# Designing an antibody Fv against human FDXACB1

The target is human ferredoxin-fold anticodon-binding domain-containing protein 1 (FDXACB1).

Target sequence: LYPPCYVHDVSFWIDQKKGFDELEFHTVARAVSQDTIISIQFLSRFQHPKTQQVSLCYRLTYQTCDKALTQQQVASMQSQFRKEIQQHLYVIPR

Starting Fv, numbered sequentially along each chain: VH: QVQLVQSGAEVKKPGATVKISCKVSGYTFTDYYMHWVQQAPGKGLEWMGRVDPEDGETKYDPKFQGRVTITADTSTDTAYMELSSLRSEDTAVYYCARDYYGDISYWRYFDYWGQGTLVTVSS VL: DIVMTQSPDSLAVSLGERATINCKSSQSVLYSSDNKNYLAWYQQKPGQPPKLLIYWASTRESGVPDRFSGSGSGTDFTLTISSLQAEDVAVYYCQQYYSHPTFGQGTKLEQL

Here is the predicted structure of the unmutated complex.
């Protein structure tokens, strides 16, 4: 009926002085996936009780409108996305 | 008590360069970004750029990219804004402003401002 | 860039009366990860730097009188002065910090 979708979560530690640019996070997701990521949902904020470090977790939904994605294609996009946010957003993927 | 004290007014000719200082006291200089904001006579406020005094990283508004240089000297707790190739439309008051340290956000609001420095560009 | 548009450009209000200043952003300034509106208000009197009044759309800065309040969400925001005092004559600016900062054009508040 319609192409399957894949859901992957990404979580990462932020640099609390530099901060997290949510608009840029969405921009990187669109660029890396060539708009295959159709939904980005914030899931949670966690503050480590001992170190006070903050992590954020988002849920990414991958789907195309005209052909099926493979699990391997999505895994590759997810891997590249994790690399790109580390390079562009002052985050450390978990 | 937090203070941001800027250098005095300047008169420049077109094509010249101006460098304005902003000396801080009452807080740890390297803990907060320092921003610069332009206000032309009778006009609103326009963000120019910022520096992280801890590592020297900068961001600039495209309108000023290539002409503005923002720096920080942690030995004197002083930020600087240098604007080159001055034009008559650069006649303005220039403010340094500190952003608020510390929720999760990358961009922030400005809780303390310097007194402003008038730069007049005239032939 | 996120464009901030204030209305009106100027207004005159009698002492003790309510003043209302509106600010509209060209896109939402609501952050999904903390559910906060990244919107601040400043007061600027002649010959002085801007002074922070309100941040996160509705949180009053320390030392700011409680006659100042902010409201709104997403793209539409309001600064209200519930009972105008003579010292409130100033220009007021909204500013977004969802992205690199941009300011509204300012609203001049005068005593009628």
């Amino acid at each position: 009926l319609y192409p399957p979708c894949y859901v992957h979560d990404v979580s990462f530690w932020i640099d609390q002085k530099k901060g997290f640019d949510e608009l840029e996070f969405h921009t990187v997701a669109r660029a890396v996936s060539q708009d295959t990521i159709i939904s980005i949902q914030f899931l949670s904020r966690f503050q480590h009780p001992k170190t006070q470090q903050v992590s954020l977790c988002y849920r990414l939904t991958y789907q195309t409108c005209d052909k099926a994605l493979t699990q391997q294609q999505v895994a590759s996009m997810q891997s590249q996305f994790r690399k790109e946010i580390q390079q562009h957003l002052y985050v450390i993927p978990r | 008590q937090v203070q941001l004290v800027q250098s005095g007014a300047e008169v420049k000719k077109p094509g010249a360069t101006v460098k304005i200082s902003c000396k801080v006291s009452g807080y740890t200089f390297t803990d907060y970004y320092m921003h610069w904001v332009q206000q032309a006579p009778g006009k609103g406020l326009e963000w120019m750029g910022r520096v992280d005094p801890e590592d020297g990283e900068t961001k600039y508004d495209p309108k000023f990219q290539g002409r503005v240089t923002i720096t920080a000297d942690t030995s004197t707790d002083t930020a600087y804004m240098e604007l080159s190739s001055l034009r008559s439309e650069d006649t303005a008051v220039y403010y340094c402003a500190r952003d608020y340290y510390g929720d999760i956000s990358y961009w922030r609001y400005f809780d303390y401002w310097g007194q402003g420095t008038l730069v007049t560009v005239s032939s | 860039d996120i464009v901030m548009t204030q209305s009106p450009d100027s207004l005159a209000v009698s002492l003790g009366e309510r003043a209302t200043i509106n600010c509209k952003s060209s896109q939402s300034v609501l952050y999904s990860s903390d559910n906060k509106n990244y919107l601040a208000w400043y007061q600027q009197k002649p010959g002085q730097p801007p002074k922070l009044l309100i941040y996160w759309a509705s949180t009053r800065e320390s030392g700011v009188p409680d006659r100042f309040s902010g409201s709104g969400s997403g793209t539409d925001f309001t600064l209200t002065i519930s009972s105008l005092q003579a010292e409130d004559v100033a220009v007021y600016y909204c500013q977004q910090y969802y992205s690199h900062p941009t300011f509204g054009q300012g609203t001049k508040l005068e005593q009628l």

Every complex described here is a computed model, and every binding outcome is a prediction rather than a measurement.

## 1. VL positions 35 and 100

Problem: What happens with N to E at VL position 35, in CDR-L1, and H to T at VL position 100, in CDR-L3?

Solution: Predicted affinity is about the same, so the starting design remains the parent. Neither position makes steady contact with the target before or after, which may be why the added negative charge matters little.

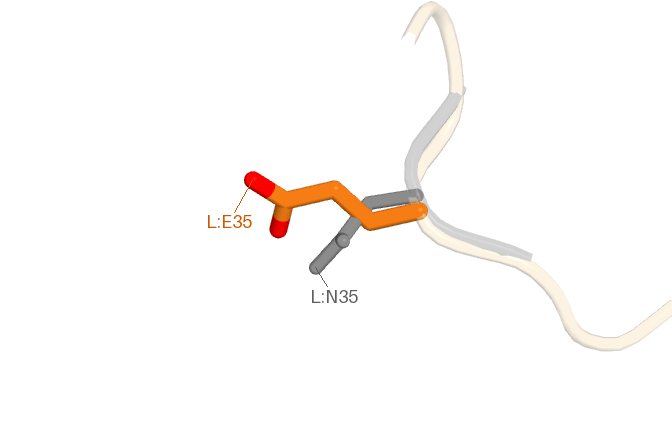
N to E at VL position 35, with the old side chain gray and the new one orange; target residues, blue in other close-ups, are too distant to draw. Dashes in these pictures mark polar contacts in a single prediction; only those that persist from model to model count as bonds in the text.

## 2. VL positions 32 and 100

Problem: How does S to N at VL position 32, in CDR-L1, fare alongside H to T at VL position 100?

Solution: The mutant scores level with the parent and is set aside. VL S32 hydrogen-bonds to target E22 through both backbone and side chain, whereas asparagine only grazes target F42. Hydrogen bonds to the backbone of target F20 also disappear. The contacts do not explain why these losses cost so little.

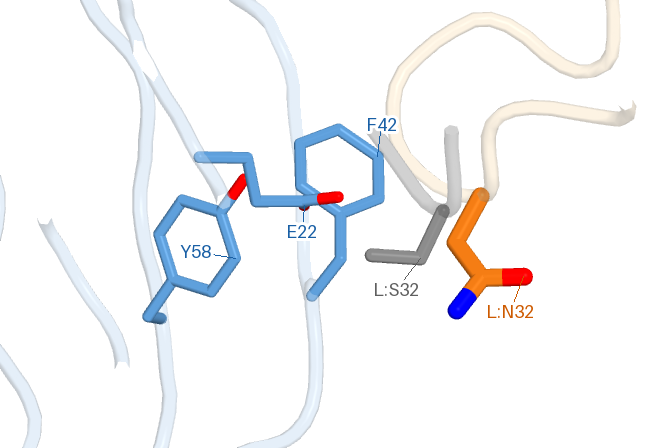
S to N at VL position 32, with target E22, F42 and Y58.

## 3. VL positions 98 and 100

Problem: Within CDR-L3, what comes of Y to W at VL position 98 and H to T at VL position 100?

Solution: Expected binding is essentially unchanged, and the parent stays. Both rings at VL position 98 rest against target L23, suggesting that either aromatic can cover this helical leucine.

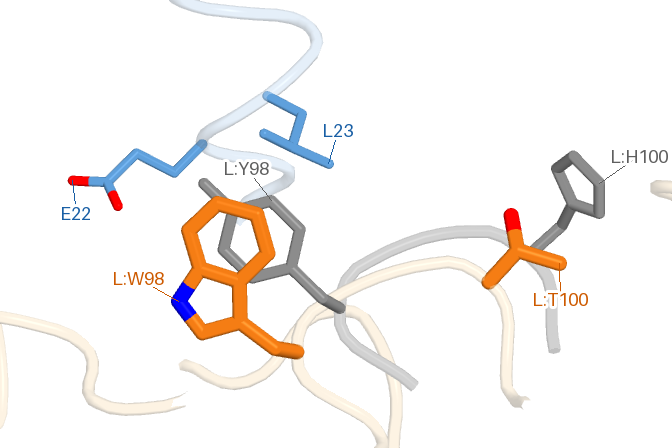
Y to W at VL position 98 and H to T at VL position 100, with target E22 and L23.

## 4. VL positions 33 and 100

Problem: What follows from S to L at VL position 33, in CDR-L1, with H to T at VL position 100?

Solution: Predicted affinity increases, and both substitutions pass into the new parent. VL S33 hydrogen-bonds to target E22 and touches target F42. Leucine gives up those bonds and lies against target F20 and F42, while VL Y31 gains a hydrogen bond to target E22.

A nonpolar side chain plausibly suits these phenylalanines. VL T100 has no steady target contact, but neither substitution is tested alone.

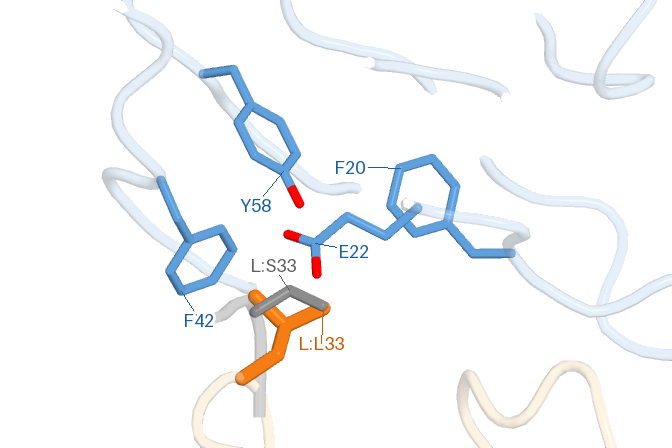
S to L at VL position 33, with target F20, E22, F42 and Y58.

## 5. VL positions 33 and 99

Problem: What is the effect of L to S at VL position 33 plus S to Y at VL position 99, in CDR-L3?

Solution: This mutant scores below the parent and is dropped. VL Y99 adds packing against target L23. VL S33 regains a hydrogen bond to target E22, but VL Y31 loses one, and leucine's contact with target F20 is gone. The tyrosine may fail to offset the lost packing, or may carry its own cost.

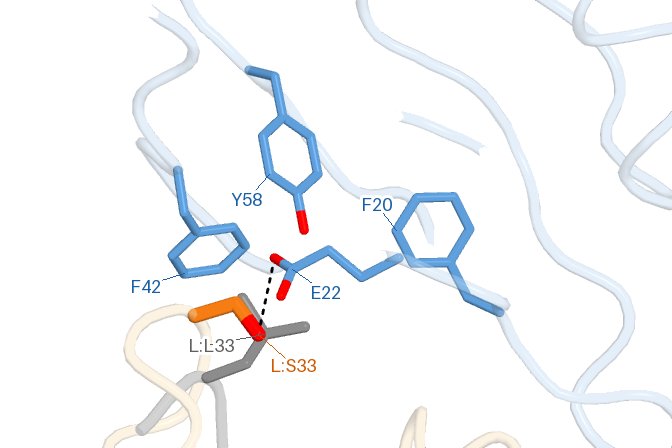
L to S at VL position 33, with target F20, E22, F42 and Y58.

## 6. VL positions 32 and 33

Problem: How does the design respond to S to H at VL position 32 and L to S at VL position 33?

Solution: It is expected to be a weaker binder, so the parent is retained. Both new residues hydrogen-bond to target E22, and VL S33 touches target F42 and L56 but lacks leucine's contact with target F20. As in mutant 5, polar bonds here seem a poor trade for nonpolar bulk, though the histidine could also contribute.

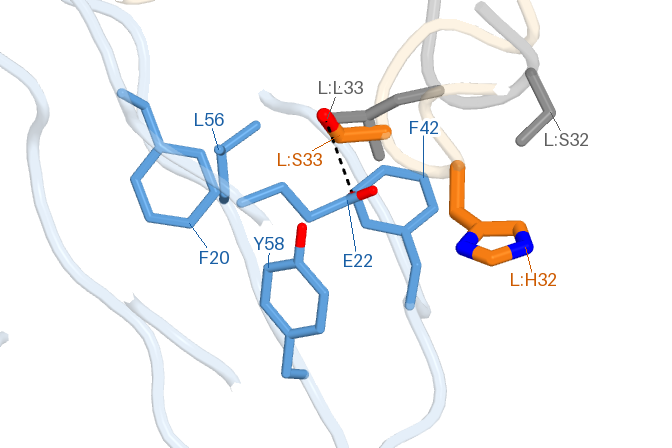
S to H at VL position 32 and L to S at VL position 33, with target F20, E22, F42, L56 and Y58.

## 7. VH positions 101 and 102, VL position 33

Problem: What happens when Y to F at VH position 101 and G to P at VH position 102, both in CDR-H3, join L to P at VL position 33?

Solution: Predicted affinity increases greatly, and all three substitutions are carried forward. VL P33 keeps the contact with target F42 and trades target F20 for L56, a strand residue. VH Y101 leans on target Q16 and K17, whereas neither VH F101 nor P102 has a steady partner.

Their neighbors gain, however: VH I104 meets target R45, and VH Y106 recovers its packing against target G19 and its backbone hydrogen bond with target F20. Proline restricts backbone motion, so it may hold these loops in a favorable shape. This mutant alone cannot apportion the credit.

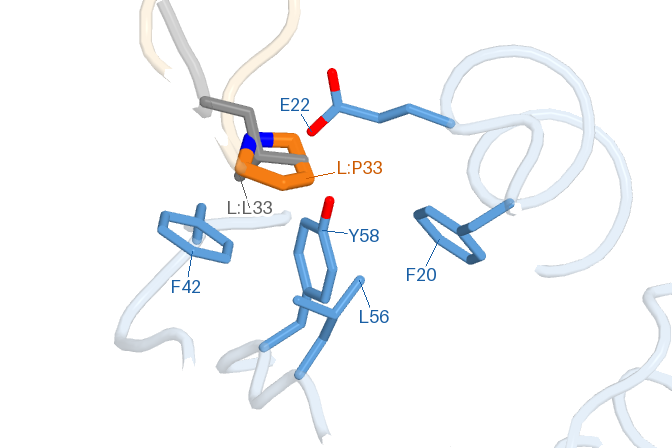
L to P at VL position 33, with target F20, E22, F42, L56 and Y58.

## 8. VH positions 101 and 102, VL position 33

Problem: How do F to Y at VH position 101, P to G at VH position 102 and P to F at VL position 33 fare together?

Solution: The combination scores below the parent and is not kept. VL F33 lies against target E22 and F42, without proline's contact with target L56. VH Y101 returns to target Q16 and K17, but hydrogen bonds from VH Y106 to target F20 and from VH W107 to target D21 are lost. Hydrophobic bulk apparently cannot replace what the parent's loops provide.

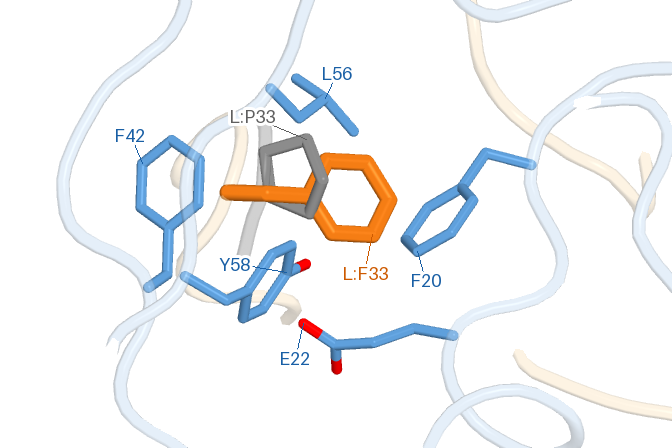
P to F at VL position 33, with target F20, E22, F42, L56 and Y58.

## 9. VH positions 54 and 101

Problem: What results from E to D at VH position 54, in CDR-H2, and F to Y at VH position 101?

Solution: Predicted affinity holds steady, and the parent stays. The shorter acid preserves the salt bridge to target K17, and neither ring at VH position 101 has a steady contact in this comparison. Both conservative substitutions appear tolerated.

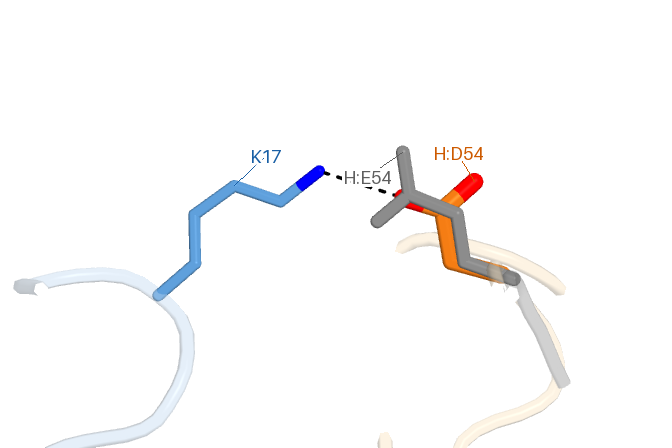
E to D at VH position 54, with target K17.

## 10. VH positions 101 and 102, VL position 33

Problem: What comes of F to Y at VH position 101, P to G at VH position 102 and P to N at VL position 33?

Solution: The mutant is expected to be a much weaker binder and is discarded. VL N33 hydrogen-bonds to target E22 and Y58 and still touches target F42, but loses target L56. CDR-H3 sheds the same hydrogen bonds as in mutant 8, which differs only at VL position 33. The steeper fall suggests that a polar amide, costly to strip of water, suits this patch less than phenylalanine does.

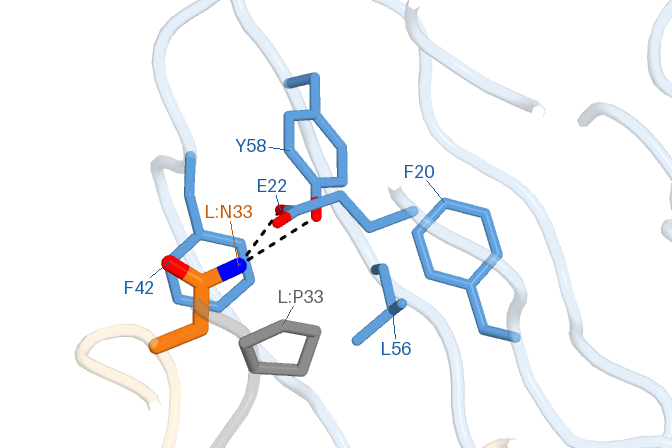
P to N at VL position 33, with target F20, E22, F42, L56 and Y58.

## 11. VH positions 101 and 102

Problem: What do F to Y at VH position 101 and P to G at VH position 102 do by themselves?

Solution: Predicted affinity probably decreases, and the parent is kept. Neither position has a steady contact before or after, so contacts offer no explanation. With tyrosine tolerated in mutant 9, glycine's flexibility is a possible cause. Mutants 8 and 10 share these substitutions and fall more clearly, which argues for proline at VL position 33.

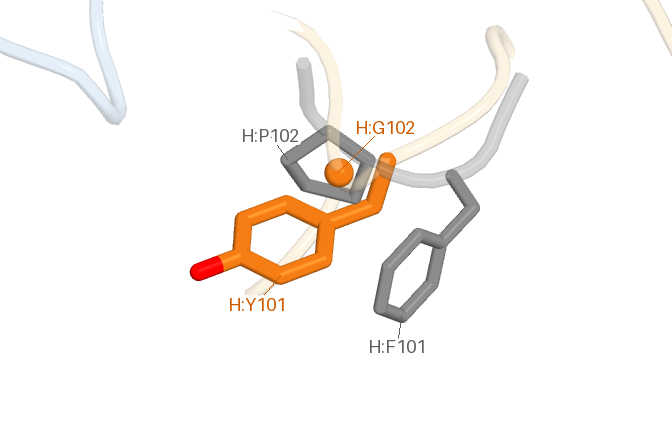
F to Y at VH position 101 and P to G at VH position 102, with no target residue near enough to draw.

## 12. VL positions 56 and 100

Problem: How does W to Y at VL position 56, in CDR-L2, fare with T to H at VL position 100?

Solution: This mutant scores above the parent and replaces it. Neither position has a steady hold on the target in either design. Elsewhere, VH I104 gains packing against target L56 and VL Y31 against target F20, while VL S99 eases away from target L23. The benefit may come indirectly, through loop positioning, and cannot be assigned to either substitution.

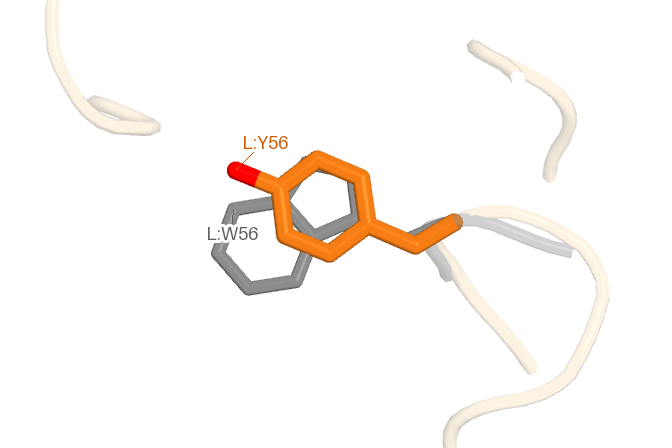
W to Y at VL position 56, with no target residue near enough to draw.

## 13. VH position 107

Problem: What is the effect of W to R at VH position 107, in CDR-H3?

Solution: Predicted affinity decreases sharply, so tryptophan stays. VH W107 hydrogen-bonds to target D21, while arginine finds no steady partner despite its complementary charge. The salt bridge from VH D103 to target R45 and the backbone bond from VH I104 to target F20 also vanish. New contacts with target Q16 and K17 suggest that the loop shifts without the large ring to brace it.

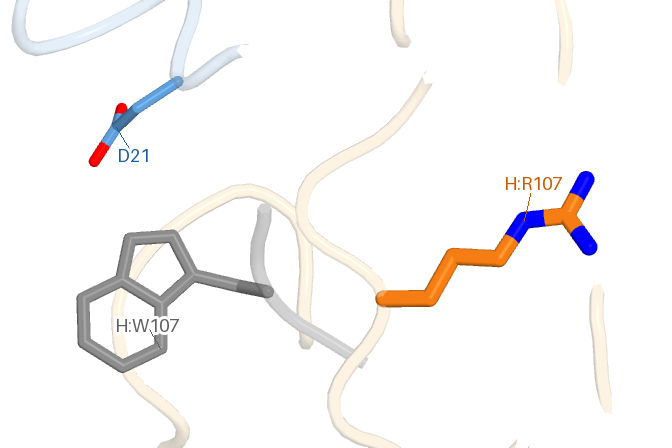
W to R at VH position 107, with target D21.

## 14. VL position 99

Problem: What follows from S to G at VL position 99, in CDR-L3?

Solution: The mutant scores about even with the parent and is not adopted. Both residues merely brush target L23, so the serine side chain seems to add little.

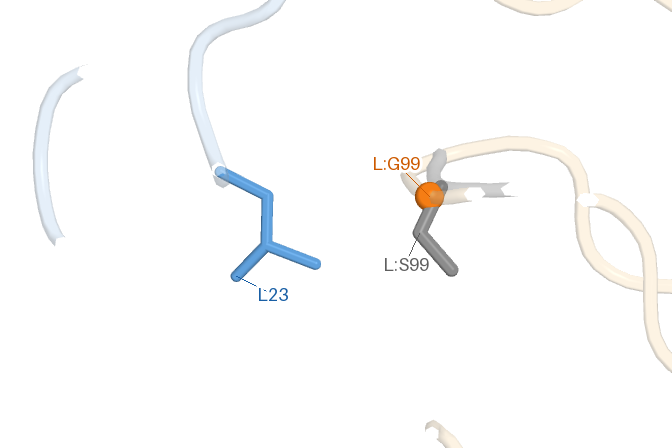
S to G at VL position 99, with target L23.

## What this target wants from a binder

The best design is mutant 12, expected to be a far stronger binder than the starting Fv. It carries VH F101 and P102 with VL P33 and Y56, while VL position 100 is back to histidine.

Final sequence: VH: QVQLVQSGAEVKKPGATVKISCKVSGYTFTDYYMHWVQQAPGKGLEWMGRVDPEDGETKYDPKFQGRVTITADTSTDTAYMELSSLRSEDTAVYYCARDYFPDISYWRYFDYWGQGTLVTVSS VL: DIVMTQSPDSLAVSLGERATINCKSSQSVLYSPDNKNYLAWYQQKPGQPPKLLIYYASTRESGVPDRFSGSGSGTDFTLTISSLQAEDVAVYYCQQYYSHPTFGQGTKLEQL

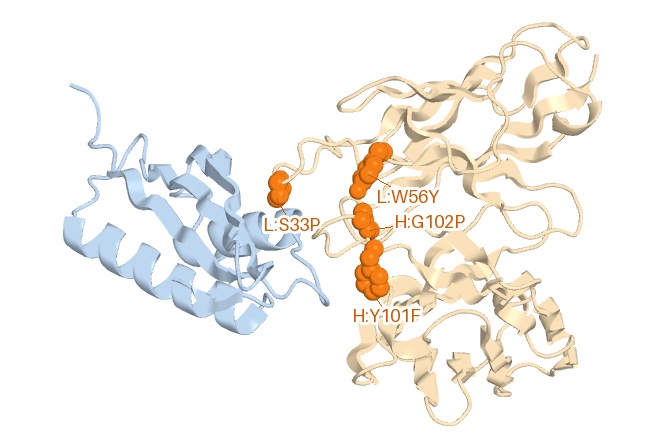
The final complex, with the target pale blue, the binder pale orange and side chains that differ from the start as orange spheres.

The predictions favor a binder that surrounds the target loop from K17 to D21. Acidic VH D52, E54, D55 and E57 pair with target K17 and K18, and aspartate also appears acceptable at VH position 54. In CDR-H3, VH D103 pairs with target R45, while nonpolar VH I104 and aromatic VH Y106 combine packing with backbone hydrogen bonds to target F20. Apart from VH position 54, these roles rest on modeled contacts alone. VH position 107, beside target D21, strongly prefers tryptophan to arginine.

In VL, aromatic Y31 and Y98 cover target F20, E22 and L23, and proline is favored at VL position 33, against target F42 and L56. Two pairs are also worth keeping, although their effects seem largely indirect: VH F101 with P102, and VL Y56 with H100.

The predictions argue against arginine at VH position 107 and against polar side chains at VL position 33, especially asparagine, even when they add hydrogen bonds.